Nanobody replacements at a mixed greasy and acidic site on ORF076

The site poses a chemical problem: a greasy strand surface lies beside a cluster of acidic side chains, so a binder must bury oily groups while also answering negative charge. The target is ORF076, and the sequence shown may be only one of its domains. The binder is a nanobody. Every structure and every binding outcome below is computed from a modelled interface; none is measured.

Target sequence: MPIMLYYLNSEPRGNNYEVHSEECEYLPSSSHREFLGAFYDCQEAVQKAKNLHPSFKIDGCFFCSRDCHQF
Starting binder sequence: QVQLQESGGGLVQAGGSLRLSCAASGTTSRIIYRGWYRQAPGKEREFVATITLSGSTRYADSVKGRFTISRDNAKNTVYLQMNSLKPEDTAVYYCAVVLLSDLTELYWGQGTQVTVSS

A model of the two together, with the target as the first chain:
Amino acid sequence: MPIMLYYLNSEPRGNNYEVHSEECEYLPSSSHREFLGAFYDCQEAVQKAKNLHPSFKIDGCFFCSRDCHQF
Amino acid sequence: QVQLQESGGGLVQAGGSLRLSCAASGTTSRIIYRGWYRQAPGKEREFVATITLSGSTRYADSVKGRFTISRDNAKNTVYLQMNSLKPEDTAVYYCAVVLLSDLTELYWGQGTQVTVSS
Repeated sequence: MPIMLYYLNSEPRGNNYEVHSEECEYLPSSSHREFLGAFYDCQEAVQKAKNLHPSFKIDGCFFCSRDCHQF
Repeated sequence: QVQLQESGGGLVQAGGSLRLSCAASGTTSRIIYRGWYRQAPGKEREFVATITLSGSTRYADSVKGRFTISRDNAKNTVYLQMNSLKPEDTAVYYCAVVLLSDLTELYWGQGTQVTVSS
């Protein structure tokens, strides 16, 4: 898997905050997302988001981070 | 502190070509991500293209087949060859890098204006 930039929604979708890769069609606007870092896969990005936001329910976007989509 | 200098922007007629450059300096850390983004007036900055250390490339769908990202490691420079330009490509183009020393810090250039007239 090539390294990509990953972002987290600043606003939840339903009860979940979603992780998106930089090329995602559903990437929130720049004012509504938080940069997580450069990672090889969404699992690393999800773990970073959980570390930054322990109280958030973190999910992968169904379209761009399907391996991390659980909810 | 890494510094990024974009160049090569300008005014071009639809169907024309431009080649953008982004030279990186001021760091001893390895650059593990190199990319191009663009921002049109009133729109969000959007992904355009990236090249990895291994030379793998990825492109936004809107530029596939028209734009080519490449690099010259000896010059620590990344390029964006833009062919078959359309008015919709009008934007400020930014290069972006991530250093191995901190995968959570994204560095941006100042941007270079590309204007495509019909």

Numbering is sequential along each chain, not an antibody scheme. On the target, M1, P2, I3, M4, L5, F35 and A38 supply most of the greasy surface, while E22, E23 and E25 supply the acids. In the starting binder, CDR1 residues I32 and Y33 pack on target I3, and Y33 also reaches L5 and hydrogen-bonds to E22. CDR2 residue R58 forms salt bridges with E22 and E23. In CDR3, L106 packs on L5 and F35, and the backbone of L103 pairs with that of A38. Framework residues Y37, E44 and F47 touch L5, E22, E23, S29 and S30. This binder is the first current lead, and each mutant is compared with the current lead of its moment.

1. Binding by the L103T + L106Y mutant is predicted to trail that of the current lead. Both replacements are in CDR3, where L103 pairs with target A38 through its backbone and L106 packs on L5 and F35. The mutant's pose is too uncertain for its new contacts to be read. Both new side chains are more polar than leucine, which may suit this greasy patch less well, but the two effects cannot be separated. The current lead stays.

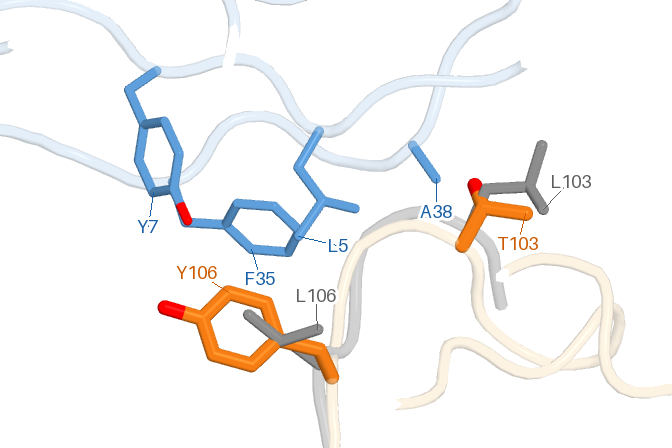
L103T and L106Y near target L5, Y7, F35 and A38, with the old side chains in gray, the new ones in orange and the target's residues in blue. Only one of the repeated predictions is pictured each time, with dashes for its possible hydrogen bonds; the text goes by what most predictions agree on, which may be fewer bonds.

2. It seems that the T52A + L106W mutant binds the target less strongly than the current lead, as far as the model can predict. T52, in CDR2, only grazes target P2 and I3, whereas L106 packs on L5 and F35. No trustworthy pose shows where A52 or W106 settles. Tryptophan is much larger than leucine and may not fit the same space, though the alanine could also contribute. The current lead is unchanged.

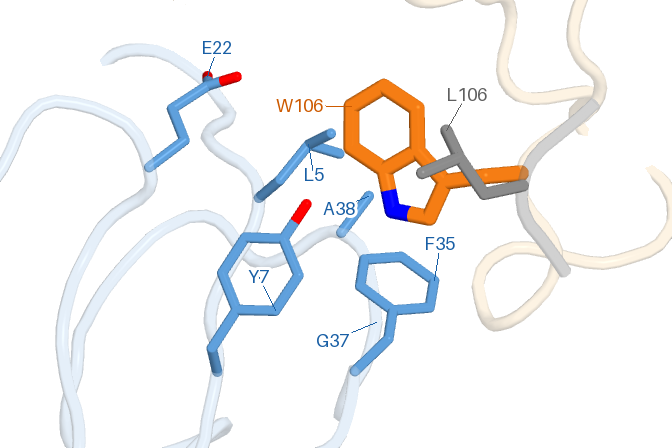
L106W, laid onto the earlier design's pose, near target L5, Y7, E22, F35, G37 and A38.

3. Change: Y33D + T50A + T52D. Predicted effect on the binder's hold on the target: looser. Y33 is the CDR1 residue that packs on I3, L5 and E22 and hydrogen-bonds to E22; T50 and T52, in CDR2, make only slight contacts, with E22 and with P2 and I3 respectively. The new contacts are not modelled with confidence. A plausible reason is that D33 trades an aromatic ring for a negative charge near the acid E22, but three replacements arrive together. The current lead is retained.

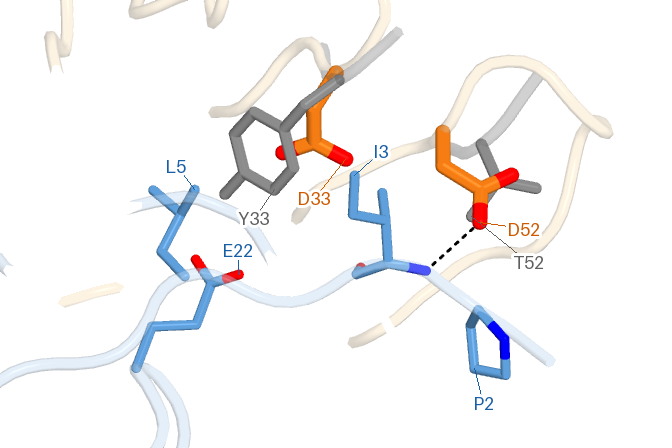
Y33D and T52D near target P2, I3, L5 and E22.

4. If the binder takes on I32L, its engagement with the target will likely be enhanced. Position 32, in CDR1, packs on target I3 before and after, and both side chains are greasy and of equal size. The one listed change elsewhere is a loss: Y33 no longer packs on E22. The contacts therefore do not explain the predicted gain. I32L is carried forward in the new current lead.

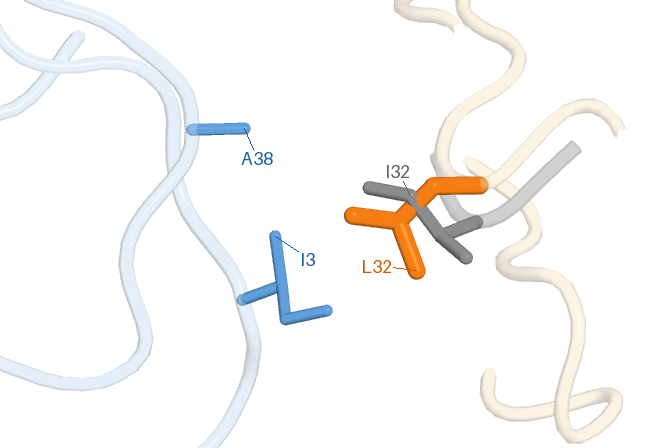
I32L near target I3 and A38.

5. Relative to the current lead, T52D + R58K + L106I is predicted to make the binder a better binder of the target. In CDR2, T52 barely meets I3, while D52 packs on P2 and I3 and its side chain hydrogen-bonds to the backbone of I3. R58 gives up its salt bridges with E22 and E23 and its hydrogen bond to I3; K58 packs on P2, M4 and E23. In CDR3, I106 keeps L106's packing on L5 and F35. Elsewhere, Y33 packs on I3 and E22 and F47 on M4, while T104 loses K48. The new hydrogen bond from D52 may help offset what R58 gives up, but no single replacement can be credited. All three are carried forward.

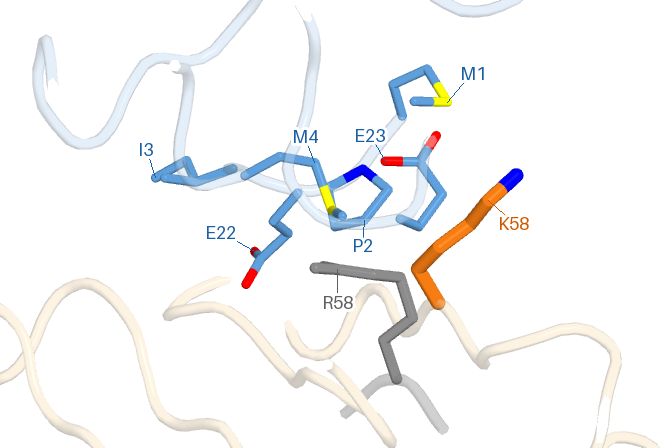
R58K near target M1, P2, I3, M4, E22 and E23.

6. Binding by the L32V + T104D + I106L mutant is predicted to trail that of the current lead. In CDR1, L32 packs on target I3, but V32 only just reaches it. In CDR3, T104 has slight contacts with F35, L36, G37 and K48, and D104 gains a salt bridge with K48. L106 packs on L5 and F35 just as I106 does. Valine's smaller side chain may account for part of the loss, and the new salt bridge does not rescue the combination. The current lead stays.

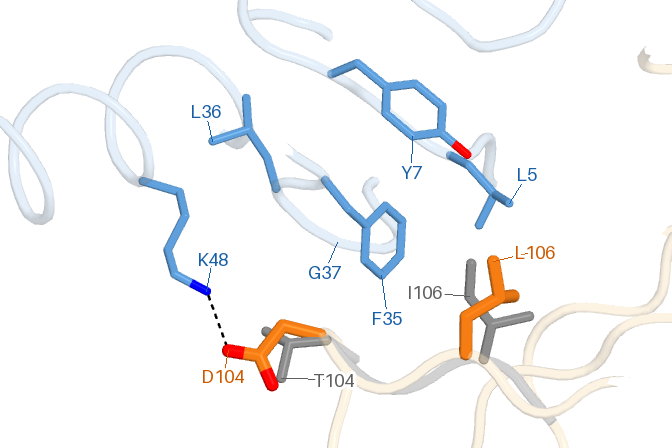
T104D and I106L near target L5, Y7, F35, L36, G37 and K48.

7. It seems, from the prediction, that the I106L mutant binds the target less strongly than the current lead. This replacement stands alone. Both side chains pack on target L5 and F35, and the only listed loss is K58's packing on P2. Isoleucine and leucine are equally large and greasy, so the difference may lie in their shape, though the contacts hardly show it. I106 remains in the current lead.

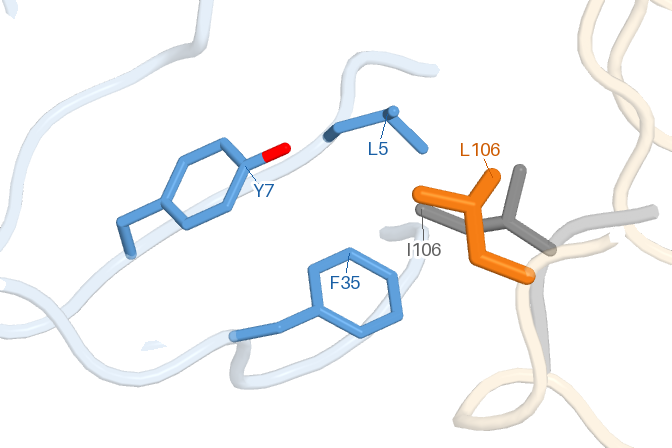
I106L near target L5, Y7 and F35.

8. Change: Y33F + D52E + K58R. Predicted effect on the binder's hold on the target: looser. F33 still packs on target I3 and L5 but loses both the packing on E22 and the hydrogen bond to it. E52 keeps the hydrogen bond to the backbone of I3 but no longer packs on P2. R58 gains salt bridges with E22 and E23 and a hydrogen bond to the backbone of I3, while losing its packing on E23. T104 gains K48, but F47 and T50 lose M4 and S56 loses P2. Phenylalanine lacks tyrosine's hydroxyl, a possible cost beside E22, though the three changes cannot be untangled. The current lead stands.

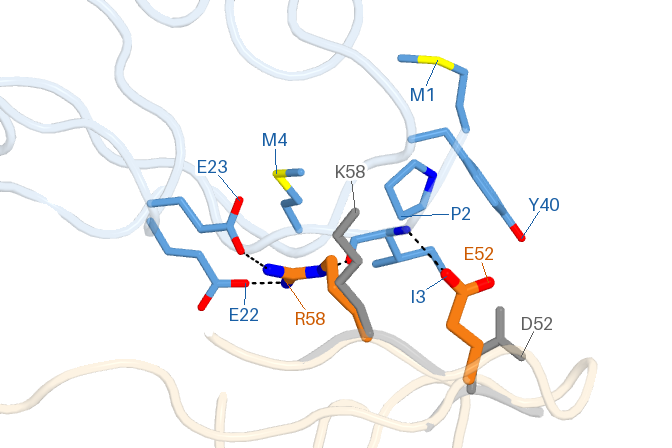
D52E and K58R, with the old binder laid onto the new pose, near target M1, P2, I3, M4, E22, E23 and Y40.

9. If the binder takes on Y33R + T50E + L103W, its engagement with the target will likely be severely impaired. The current lead has Y33 on I3, L5 and E22, T50 on M4, and L103 in a backbone pairing with A38. None of the new side chains can be placed reliably. E50 would bring a charge towards greasy M4, which may be unfavorable, but the loss belongs to the trio as a whole. The current lead is kept.

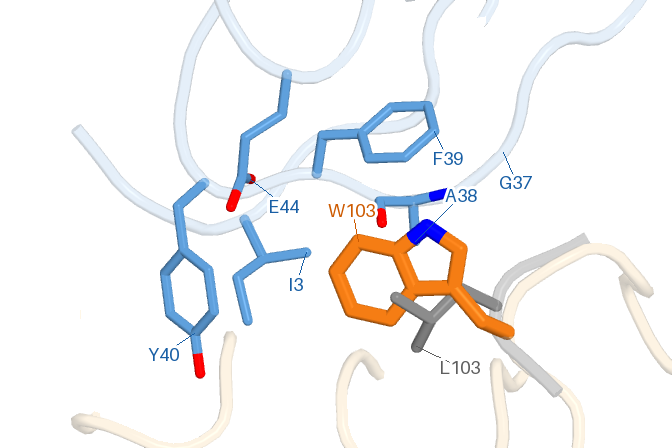
L103W, laid onto the earlier design's pose, near target I3, G37, A38, F39, Y40 and E44.

10. Relative to the current lead, D52I + L103W is predicted to make the binder a far poorer binder of the target. D52 packs on target P2 and I3 and hydrogen-bonds to the backbone of I3; L103 pairs with A38 through its backbone. The model offers no dependable view of the replacements. Isoleucine's side chain cannot form the hydrogen bond that D52 makes, which may contribute, but W103 changes at the same time. The current lead remains.

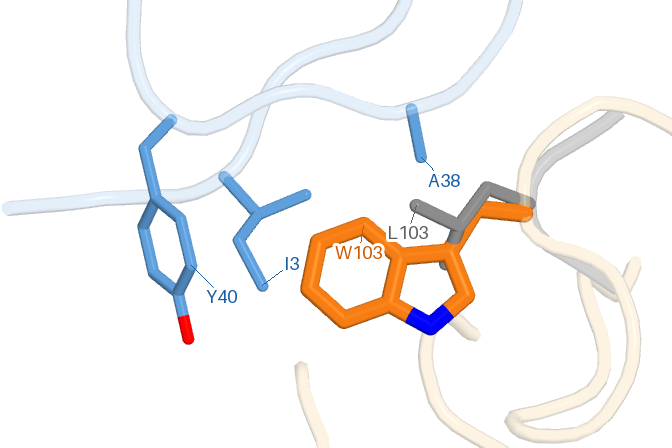
L103W near target I3, A38 and Y40.

11. Binding by the K58M + E105Q mutant is predicted to surpass that of the current lead. In CDR2, K58 packs on target P2, M4 and E23; M58 keeps all three and adds M1. In CDR3, position 105 has only a slight contact with F35 before and after. F47 loses M4, and binder D61 comes close to target E25, an unhelpful pairing of like charges. Methionine's greasy, uncharged side chain may suit M1, P2 and M4, though the share owed to Q105 is unknown. Both replacements are carried forward.

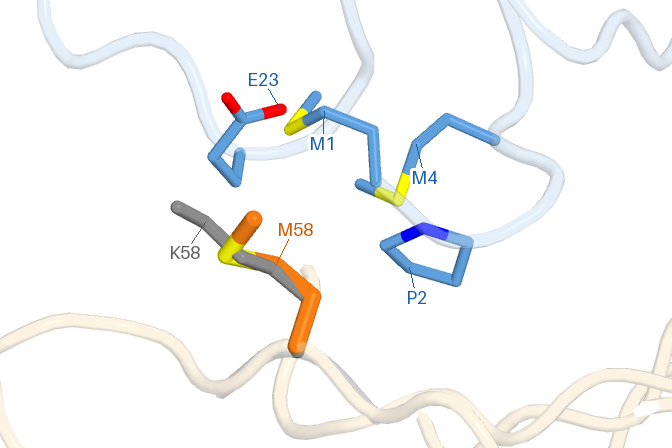
K58M near target M1, P2, M4 and E23.

12. It seems, from the prediction, that the L103E + T104S mutant binds the target far less strongly than the current lead. The whole binder takes a different pose. The backbone of residue 103 no longer pairs with target A38 and instead hydrogen-bonds to Y7, while S104 has only slight contacts with L5 and Y7 in place of T104's with F35, L36, G37 and K48. A charged glutamate may sit poorly against this greasy surface, but the serine is not excluded as a cause. The current lead stays.

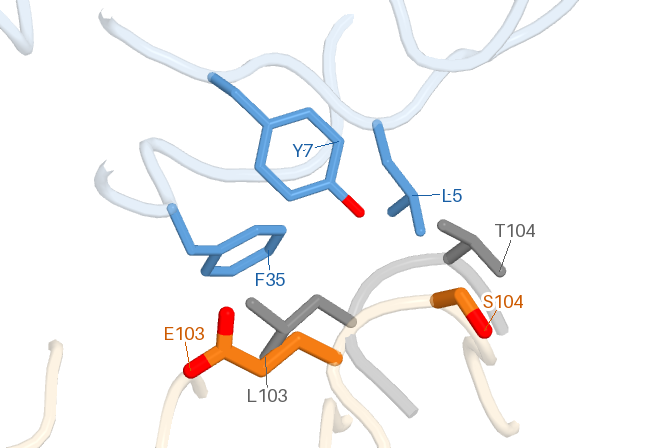
L103E and T104S, with the old binder laid onto the new pose, near target L5, Y7 and F35.

13. Change: S29F + L99A + L103E. Predicted effect on the binder's hold on the target: much looser. S29, in CDR1, and L99, in CDR3, have no lasting contact with the target before or after replacement. L103 loses its backbone pairing with A38, E103 finds no stable partner, and the pose shifts. The lost pairing fits the predicted drop, but the three replacements cannot be told apart. The current lead is unchanged.

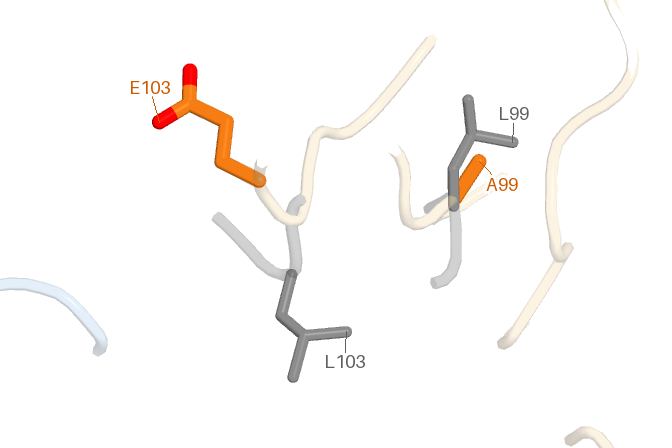
L99A and L103E, with the old binder laid onto the new pose and no target residue close enough to be drawn.

14. If the binder takes on L103E, its engagement with the target will likely be impaired. Here the replacement is alone. The backbone pairing with target A38 disappears, and E103 has only slight contacts with F35 and G37. Y33 gains M4, M58 loses E23, and D61 moves away from E25. A negative charge in place of a greasy side chain probably suits this surface badly. L103 is retained in the current lead.

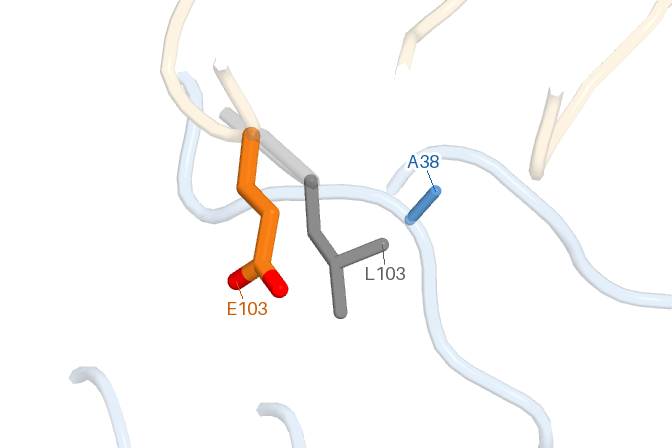
L103E near target A38.

15. Relative to the current lead, S54D is predicted to make the binder a far poorer binder of the target. S54, in CDR2, has no lasting contact with the target, and the mutant's pose is not reliable enough to show what D54 meets. The contacts therefore do not explain the size of the loss. An added negative charge on a binder that faces several acids is one possible factor. The current lead stays.

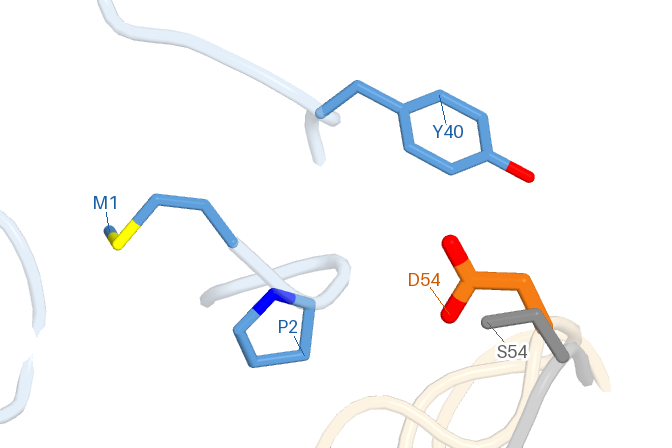
S54D, laid onto the earlier design's pose, near target M1, P2 and Y40.

16. Binding by the T50Q mutant is predicted to trail that of the current lead. Position 50, in CDR2, packs on target M4 with either side chain. F47 gains packing on M4, while M58 loses M1. Glutamine is larger and more polar than threonine, which may be a drawback beside greasy methionines. T50 is kept in the current lead.

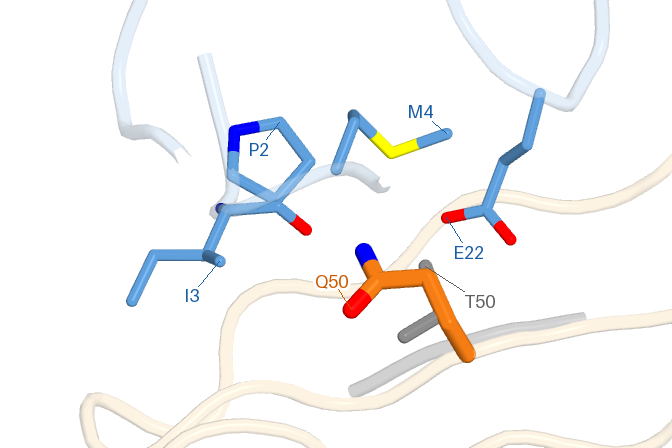
T50Q near target P2, I3, M4 and E22.

17. It seems, from the prediction, that the R34D mutant binds the target far less strongly than the current lead. Position 34, in CDR1, has no lasting contact with the target before or after. The listed changes lie elsewhere: M58 loses M1 and E23, and D61 is no longer close to E25. Swapping a positive charge for a negative one may disfavor approach to an acidic target surface, even without direct contact. The current lead remains.

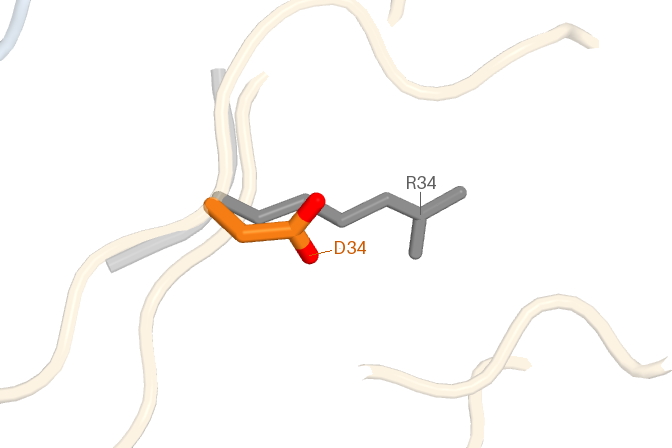
R34D, with the old binder laid onto the new pose and no target residue close enough to be drawn.

18. Change: Y33H. Predicted effect on the binder's hold on the target: looser. H33 still packs on target I3 and L5 and still hydrogen-bonds to E22, but it loses the packing on E22. Y37 gains packing on E22 and F47 on M4, while D61 moves away from E25. Histidine's ring is smaller and more polar than tyrosine's, which may make it a weaker partner for this mixed surface. Y33 is kept.

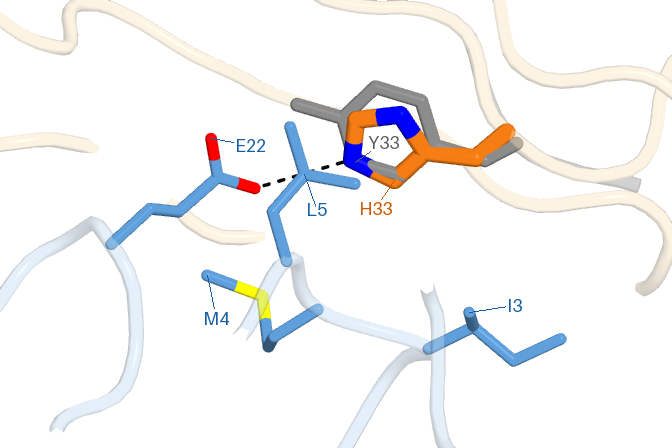
Y33H near target I3, M4, L5 and E22.

The best design overall is the current lead formed by K58M + E105Q. It differs from the starting binder by I32L, T52D, R58M, E105Q and L106I, and is predicted to bind far better than that start, with moderate confidence in its modelled interface.

Final binder sequence: QVQLQESGGGLVQAGGSLRLSCAASGTTSRILYRGWYRQAPGKEREFVATIDLSGSTMYADSVKGRFTISRDNAKNTVYLQMNSLKPEDTAVYYCAVVLLSDLTQIYWGQGTQVTVSS

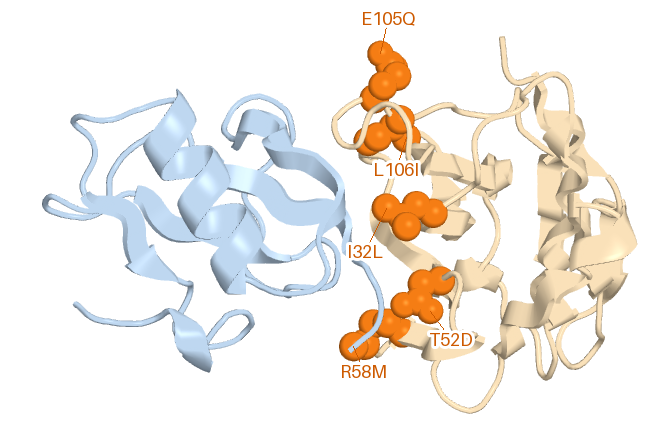
The whole final complex, with the target in pale blue, the binder in pale orange and the side chains that differ from the start as orange spheres.

Taken together, the predictions favor a binder that covers the greasy surface closely and meets the acids with neutral, hydrogen-bonding groups. Position 33 favors tyrosine, which packs on target I3 and L5 and hydrogen-bonds to E22; histidine alone is predicted to be worse, and aspartate, phenylalanine and arginine appear only in losing combinations. Position 32 favors leucine over isoleucine against I3, with valine less certain because it was tried in company. Position 106 favors isoleucine against L5 and F35: leucine alone does worse, while tyrosine and tryptophan lose only alongside other changes.

In CDR2, aspartate at 52 offers a side-chain hydrogen bond to the backbone of I3, and methionine at 58 reaches M1, P2 and M4. Both come from combinations, so their separate worth is unproven. Salt bridges from arginine at 58 are evidently not enough by themselves to secure a better prediction. Small threonine at 50 is favored over glutamine beside M4. Position 103 favors leucine, whose backbone pairs with A38; glutamate there loses even alone. Framework residues Y37, E44 and F47 add contacts with L5, E22, E23, S29 and S30, but were never varied.

The predictions also advise against new negative charge at positions 34, 54 and 103. The aspartate at 52 shows that this is no blanket rule: an acid can be accommodated where it has a hydrogen-bonding partner. Positions 34 and 54 also show that a residue without lasting target contact can still matter greatly to the predicted outcome.